# Substitutions in a nanobody against an outer membrane beta-barrel protein

The target was a bacterial outer membrane protein beta-barrel domain-containing protein.

Target sequence: MKKLLFIAMVAFGLTANAQEEKGGFEKQDLYITGTAGYSQRSVGGVDTDDTVFTFSPSVGYFITDNIALELGVGFGSSKRNQGLGEVKTNSFDINLGGNYFFTPKKDFSFMVGAGLSYGKRSAKQGAVKGPDYNTFGFVIAPGVNYFISESFALRASVGALSYTNVKADVSGAKSNSSFDFNLDFSDINFGLTYKF

Starting nanobody (VHH), numbered sequentially rather than by an antibody scheme: QLQLVESGGGLVQAGGSMRLSCAASGTIDEYIMGWHRQAPGKQRELVARIYDDDTGYDDSVKGRFTISRDNTKNTVYLQMNSLKVEDTAVYYCAAFNLYGKLYEGLNFAYWGQGTQVTVSS

All structures and binding outcomes here were computed predictions, and none was measured in an experiment.

## CDR2 and the target around V128 and V170

The first step, D58N in the binder's CDR2, was predicted to bind less tightly than the parent, meaning the best design so far. D58 had only grazed target A127 and V128, yet the variant could not be placed on the target with confidence. Such faint contacts did not explain the cost of removing the charge, and D58 stayed.

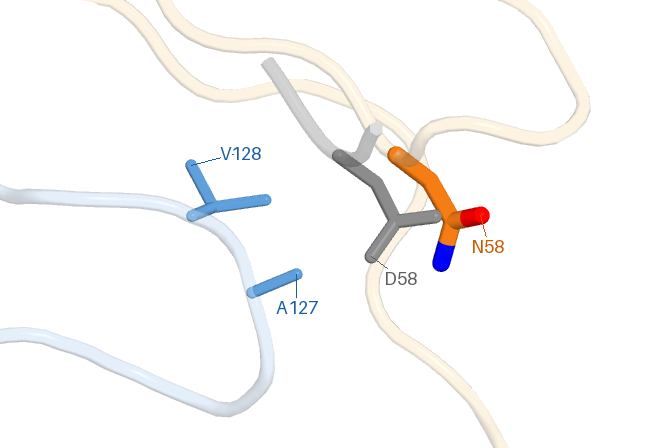
D58N beside target A127 and V128, with the old side chain in gray, the new one in orange and target residues in blue. Each close-up shows one of several predicted models, with close polar atoms joined by dashes; the text follows the consensus of the predictions, so the two can differ.

Prediction placed Y57F, next door in CDR2, about level with the parent. With or without its hydroxyl, the ring just brushed target A127 and V128, which suggested that the hydroxyl contributed little. Binder L102 gained a contact with target Y133 to no clear benefit, and the substitution was not kept.

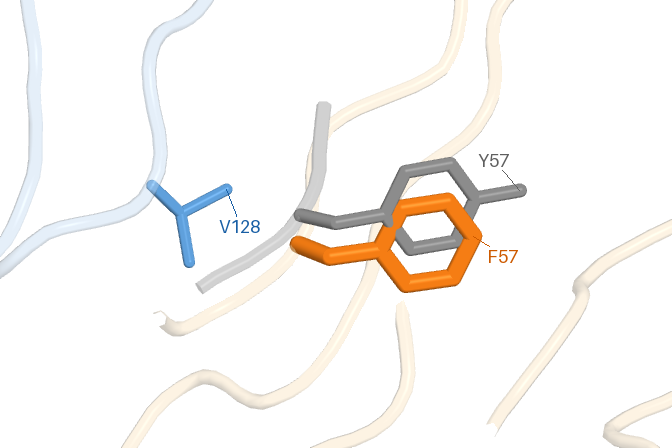
Y57F shown with target V128.

Judged against the parent, the modelled hold of Y51N was looser. In CDR2, Y51 had rested against target V170, whereas the asparagine variant had no reliable pose. A short, polar amide was probably a poor replacement for a broad ring against valine's methyl groups, and Y51 remained.

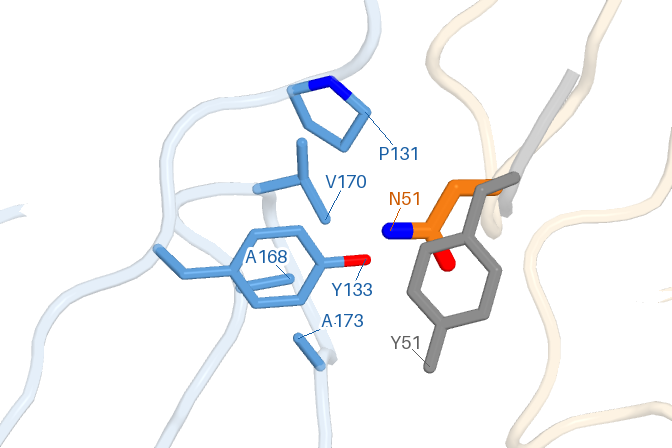
Y51N among target P131, Y133, A168, V170 and A173.

D54N, also in CDR2, came out weaker than the parent in the prediction. D54 had likewise lain against target V170, and with asparagine the binder's placement became uncertain. Since the side chains are nearly the same shape, the charge or hydrogen-bonding pattern may have mattered, although a contact with valine could not show why. The parent was retained.

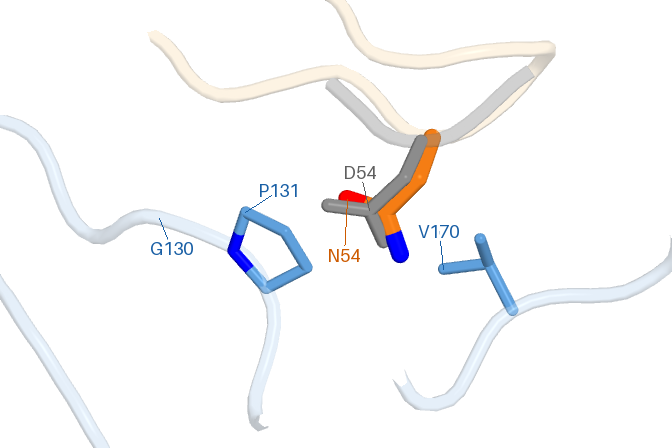
D54N near target G130, P131 and V170.

Following Y51F, the binder was expected to bind less tightly than the parent. Phenylalanine preserved the ring that had met target V170, but no dependable pose emerged, and the substitution was dropped. A ring alone therefore seemed insufficient. The tyrosine hydroxyl apparently mattered too, even though no hydrogen bond from it to the target had been identified.

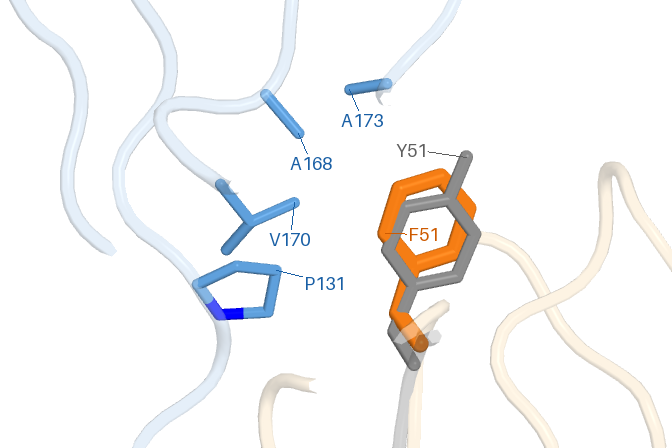
Y51F with target P131, A168, V170 and A173.

The calculation ranked R49W, at the start of CDR2, below the parent. R49 had stretched along target V128, G130 and P131 while hydrogen bonding to the backbone of K129 and G130. The tryptophan variant found no convincing position and was set aside. Arginine combines a flexible stem with a tip rich in hydrogen-bond donors, a pairing that a rigid indole probably could not reproduce along this strand.

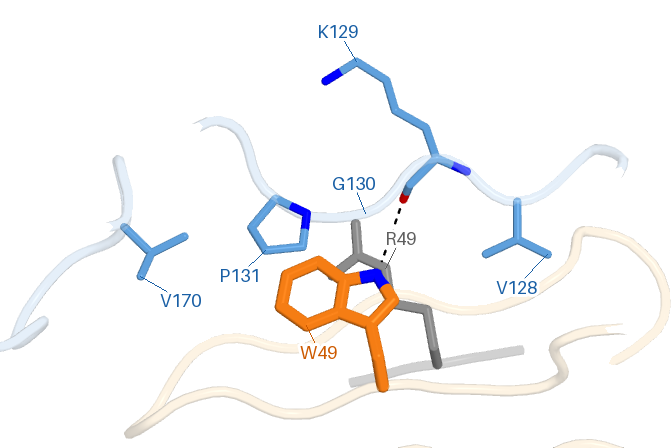
R49W alongside target V128, K129, G130, P131 and V170.

## CDR3 near Q82 and CDR2 near V170

With N107W in CDR3, the predicted grip was looser than the parent's. N107 had made only glancing contact with target Q82, and the variant's pose was too uncertain to interpret. The much larger side chain may have been hard to accommodate, and N107 stayed.

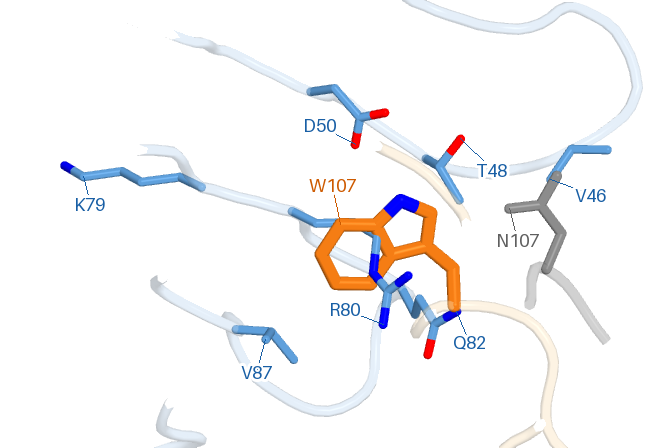
N107W, laid onto the parent's pose, with target residues including D50, R80, Q82 and V87.

Back in CDR2, D54F was computed to be weaker than the parent. Phenylalanine might seem a natural partner for target V170, which D54 had touched, but the variant yielded no trustworthy complex and was discarded. Both an amide and a hydrophobic ring had now fallen short, pointing to some role for the aspartate itself.

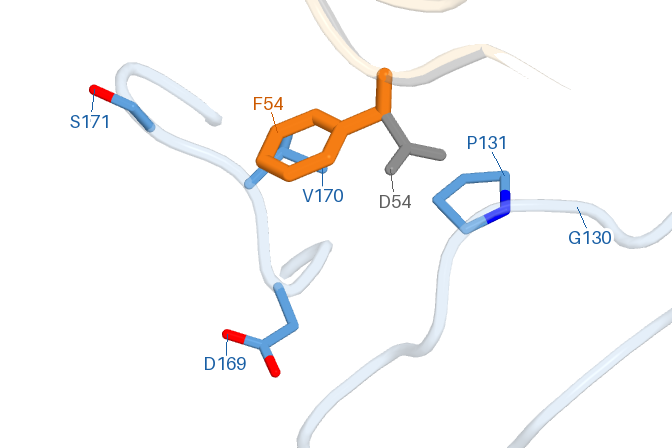
D54F, superimposed on the parent's pose, near target G130, P131, D169, V170 and S171.

After Y51S, the binder was predicted to bind less tightly than the parent. Serine offered a hydroxyl without the ring that had reached target V170, and the binding geometry was left unresolved. Together with the asparagine and phenylalanine variants, this suggested that the position needed both ring and hydroxyl. The starting design was still the parent.

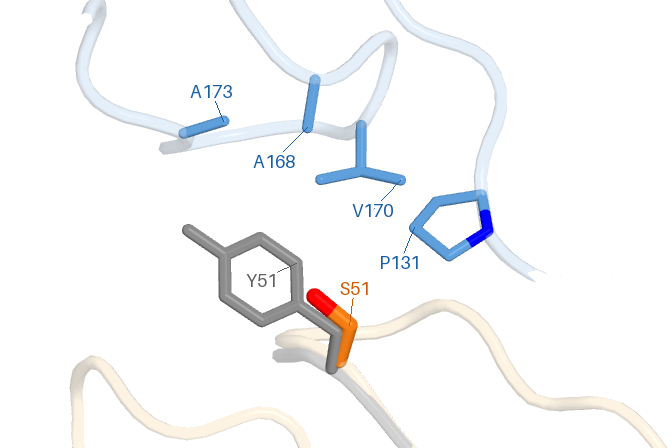
Y51S, laid onto the parent's pose, with target P131, A168, V170 and A173.

## CDR3 across the target's strands and the L84 loop

Prediction put F96W, in CDR3, above the parent. F96 had had no consistent contact with the target, whereas W96 settled against target L84, plausibly because the larger indole could reach that hydrophobic side chain. The pose shifted as well: binder K101 gained a contact with target T164, and the binder's framework residue R44 left target L84. F96W was carried forward.

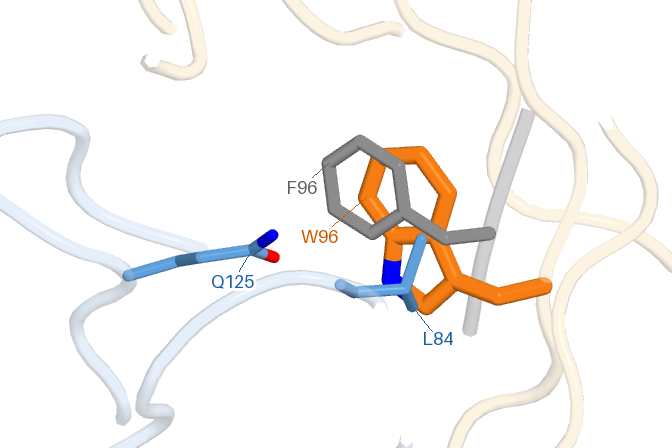
F96W beside target L84 and Q125.

Against this new parent, the modelled hold of N107T was neither firmer nor looser. In the parent's pose, N107 leaned on target Q82, which threonine only skimmed. The binder moved again, and its K101 lost contact with target T164. A small polar residue seemed tolerable where tryptophan had not been in the earlier parent, but N107T was not kept.

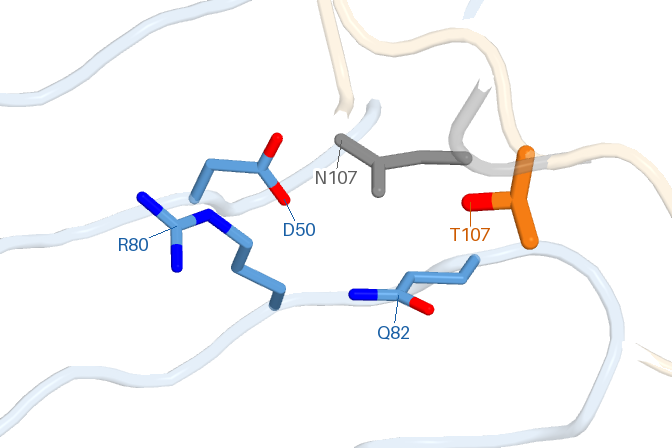
N107T with target D50, R80 and Q82.

L102Y, in CDR3, was roughly equivalent to the parent in predicted binding. Leucine had contacted target R41 and V52, while tyrosine lay against target T54. Binder H36 gained a hydrogen bond to target Q125, but binder Y51 and K101 lost their respective contacts with target P131 and T164. The gains and losses may have cancelled, and L102 remained.

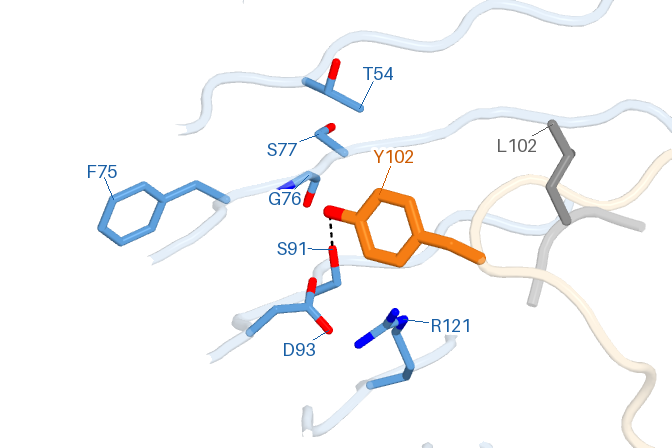
L102Y, with the parent laid onto the new pose, among target residues including T54, F75, S77 and R121.

Following K101H, also in CDR3, the binder was expected to bind more tightly than the parent. Lysine had hydrogen bonded to target S162 and touched T164. In a shifted pose, histidine sat instead against target V87, A123 and Y133, and its backbone hydrogen bonded to target R80. A compact ring probably suited this largely nonpolar patch better than a long, charged chain.

The change spread through the loop. Binder L98 gained a hydrogen bond from its backbone to target Y133, and binder Y99 came against target Y133 and V166. Meanwhile, binder Y51 left target P131 and A168, and binder W111 left target L84. The benefit may thus have come from the whole rearrangement. K101H joined F96W in the parent.

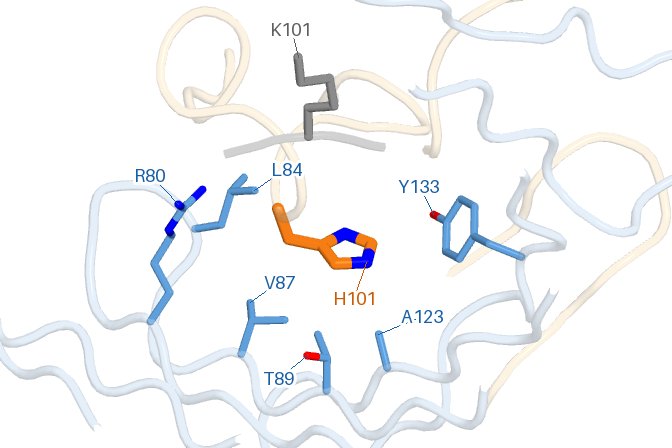
K101H, with the previous binder laid onto the new pose, near target R80, L84, V87, T89, A123 and Y133.

## The three CDRs along the target from A123 to Y133

Tried on this parent, D58N was placed about level with it by the prediction. Either side chain merely brushed target A127 and V128, although binder H101 lost its contact with target Y133 in the variant. D58 was retained. The same CDR2 substitution had been unfavorable in the starting design, so its effect appeared to depend on the rest of the binder.

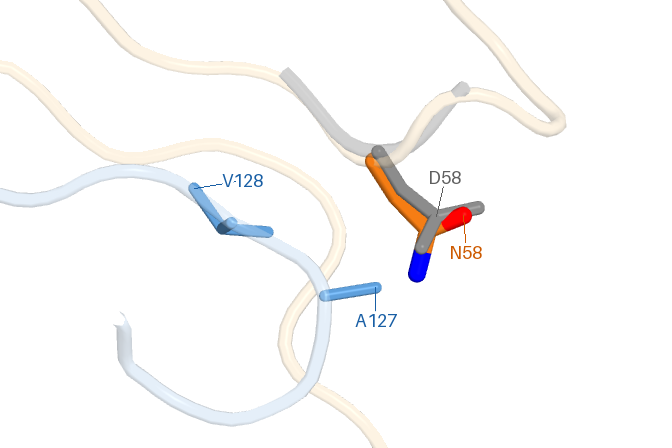
D58N in the F96W/K101H design, beside target A127 and V128.

The computed hold of I32V, in CDR1, was about as firm as the parent's. Shorter by a methyl group, valine no longer kept isoleucine's contact with target P131. Binder R49 also lost its contact with P131 and its hydrogen bond to the backbone of target G130, while binder Y51 gained target A173. The contacts did not readily explain why these losses cost so little. I32 stayed.

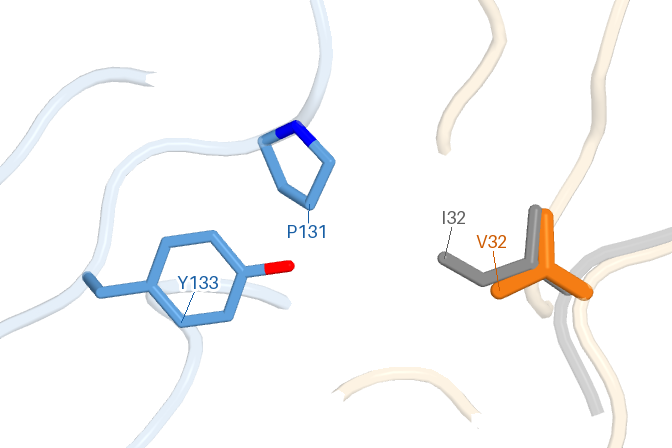
I32V near target P131 and Y133.

L98W, in CDR3, gave weaker predicted binding than the parent. Leucine had lain against target Y133 and A168, with its backbone hydrogen bonded to Y133. Tryptophan kept all of this and added target V166, K167 and N176, and binder W111 regained target L84. However, binder Y99 lost target Y133 and V166, and binder R49 lost target P131. The indole may have won its wider footprint at a useful neighbor's expense, and it was not carried forward.

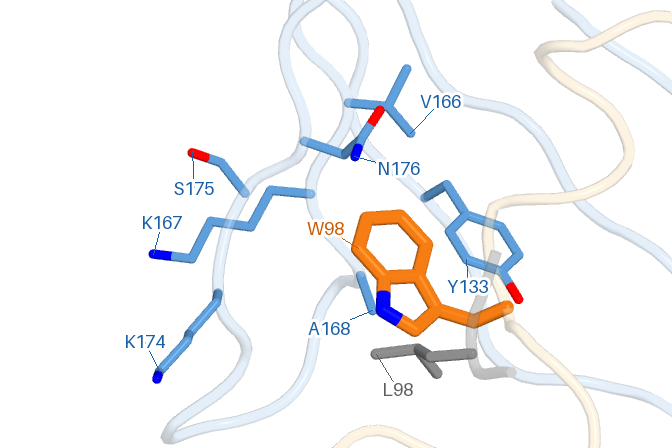
L98W among target Y133, V166, K167, A168, K174, S175 and N176.

With H101Y in CDR3, the binder was predicted to bind more tightly than the parent. Tyrosine kept histidine's contacts with target V87 and A123, gave up those with R80 and Y133, and reached L84, Q125 and P131, forming a hydrogen bond to Q125. The longer side chain seemed to suit a nonpolar surface with a polar partner within reach. Binder N107 also traded its contact with target Q82 for hydrogen bonds to the backbone of G83 and L84. This variant became the parent.

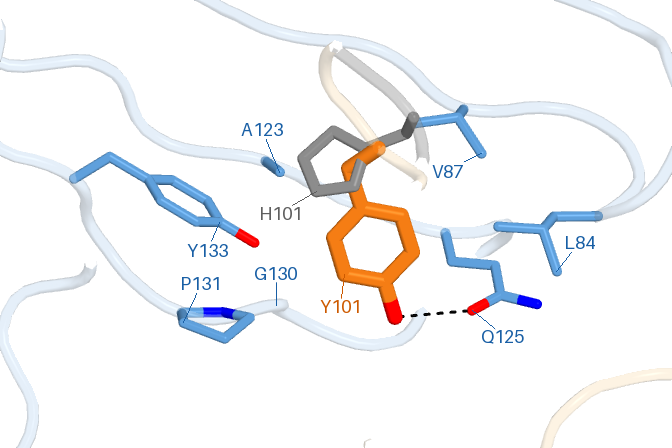
H101Y with target L84, V87, A123, Q125, G130, P131 and Y133.

The calculation ranked G56S, in CDR2, far below the parent. Glycine had lightly touched target V128 and K129, whereas serine made no lasting contact and the pose shifted. Binder W96 picked up target A123, K124 and G130, but the binder's framework residues H36 and L46 lost their hydrogen bond and packing, respectively, with target Q125. Binder R49 also stopped resting on target G130. Glycine may have allowed a close approach or a backbone shape that serine could not, and G56 was kept.

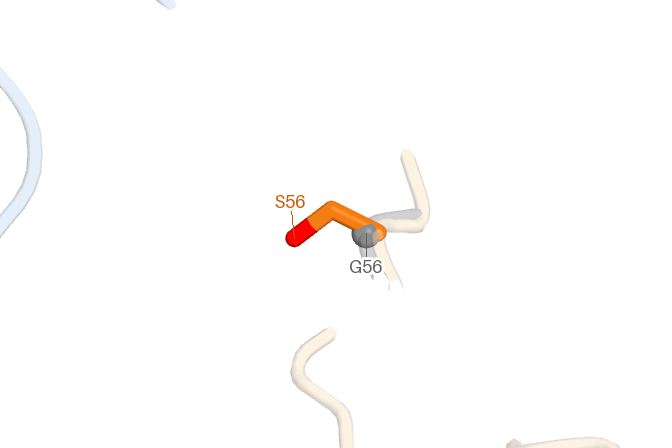
G56S, with the parent laid onto the new pose and no target residue close enough to be drawn.

## The whole interface

The best design overall carried F96W/K101Y relative to the start. It ranked far above the starting nanobody in predicted binding, and its interface was modelled with confidence.

Final sequence: QLQLVESGGGLVQAGGSMRLSCAASGTIDEYIMGWHRQAPGKQRELVARIYDDDTGYDDSVKGRFTISRDNTKNTVYLQMNSLKVEDTAVYYCAAWNLYGYLYEGLNFAYWGQGTQVTVSS

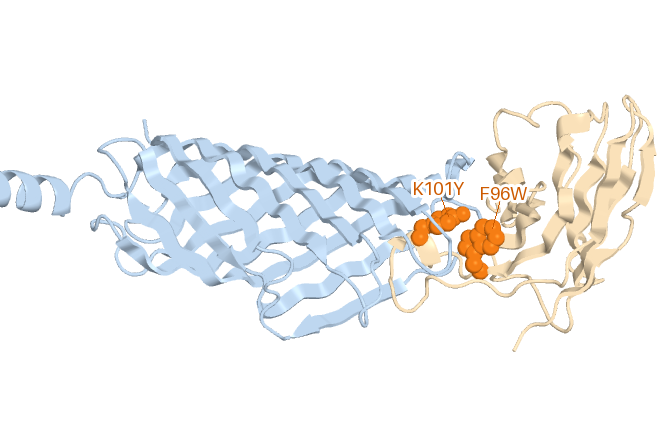
The final complex, with the target in pale blue, the binder in pale orange and the side chains of F96W/K101Y as orange spheres.

Against this target, the predictions favored aromatic side chains at particular CDR3 positions: tryptophan at 96 against target L84, and tyrosine at 101 across the nonpolar patch around target V87 and A123, with a hydrogen bond to Q125. They preferred leucine to tryptophan at 98, beside a Y99 that spread from target Y133 to N176, and a small polar residue at 107 by the target's L84 loop. Binder E30 and E104 formed salt bridges with target K174 and R41, respectively, although neither they nor Y99 were varied.

In CDR2, the predictions favored keeping R49 along the backbone of target K129 and G130, Y51 and D54 at target V170, and glycine at 56. The binder's framework added H36 and L46 at target Q125. Binder positions 32, 57 and 102 tolerated the substitutions tried, as did 58 in a later parent. The changes to avoid were tryptophan at 49, 98 or 107, loss of the ring or hydroxyl at 51, replacement of the aspartate at 54 and, above all, serine in place of G56.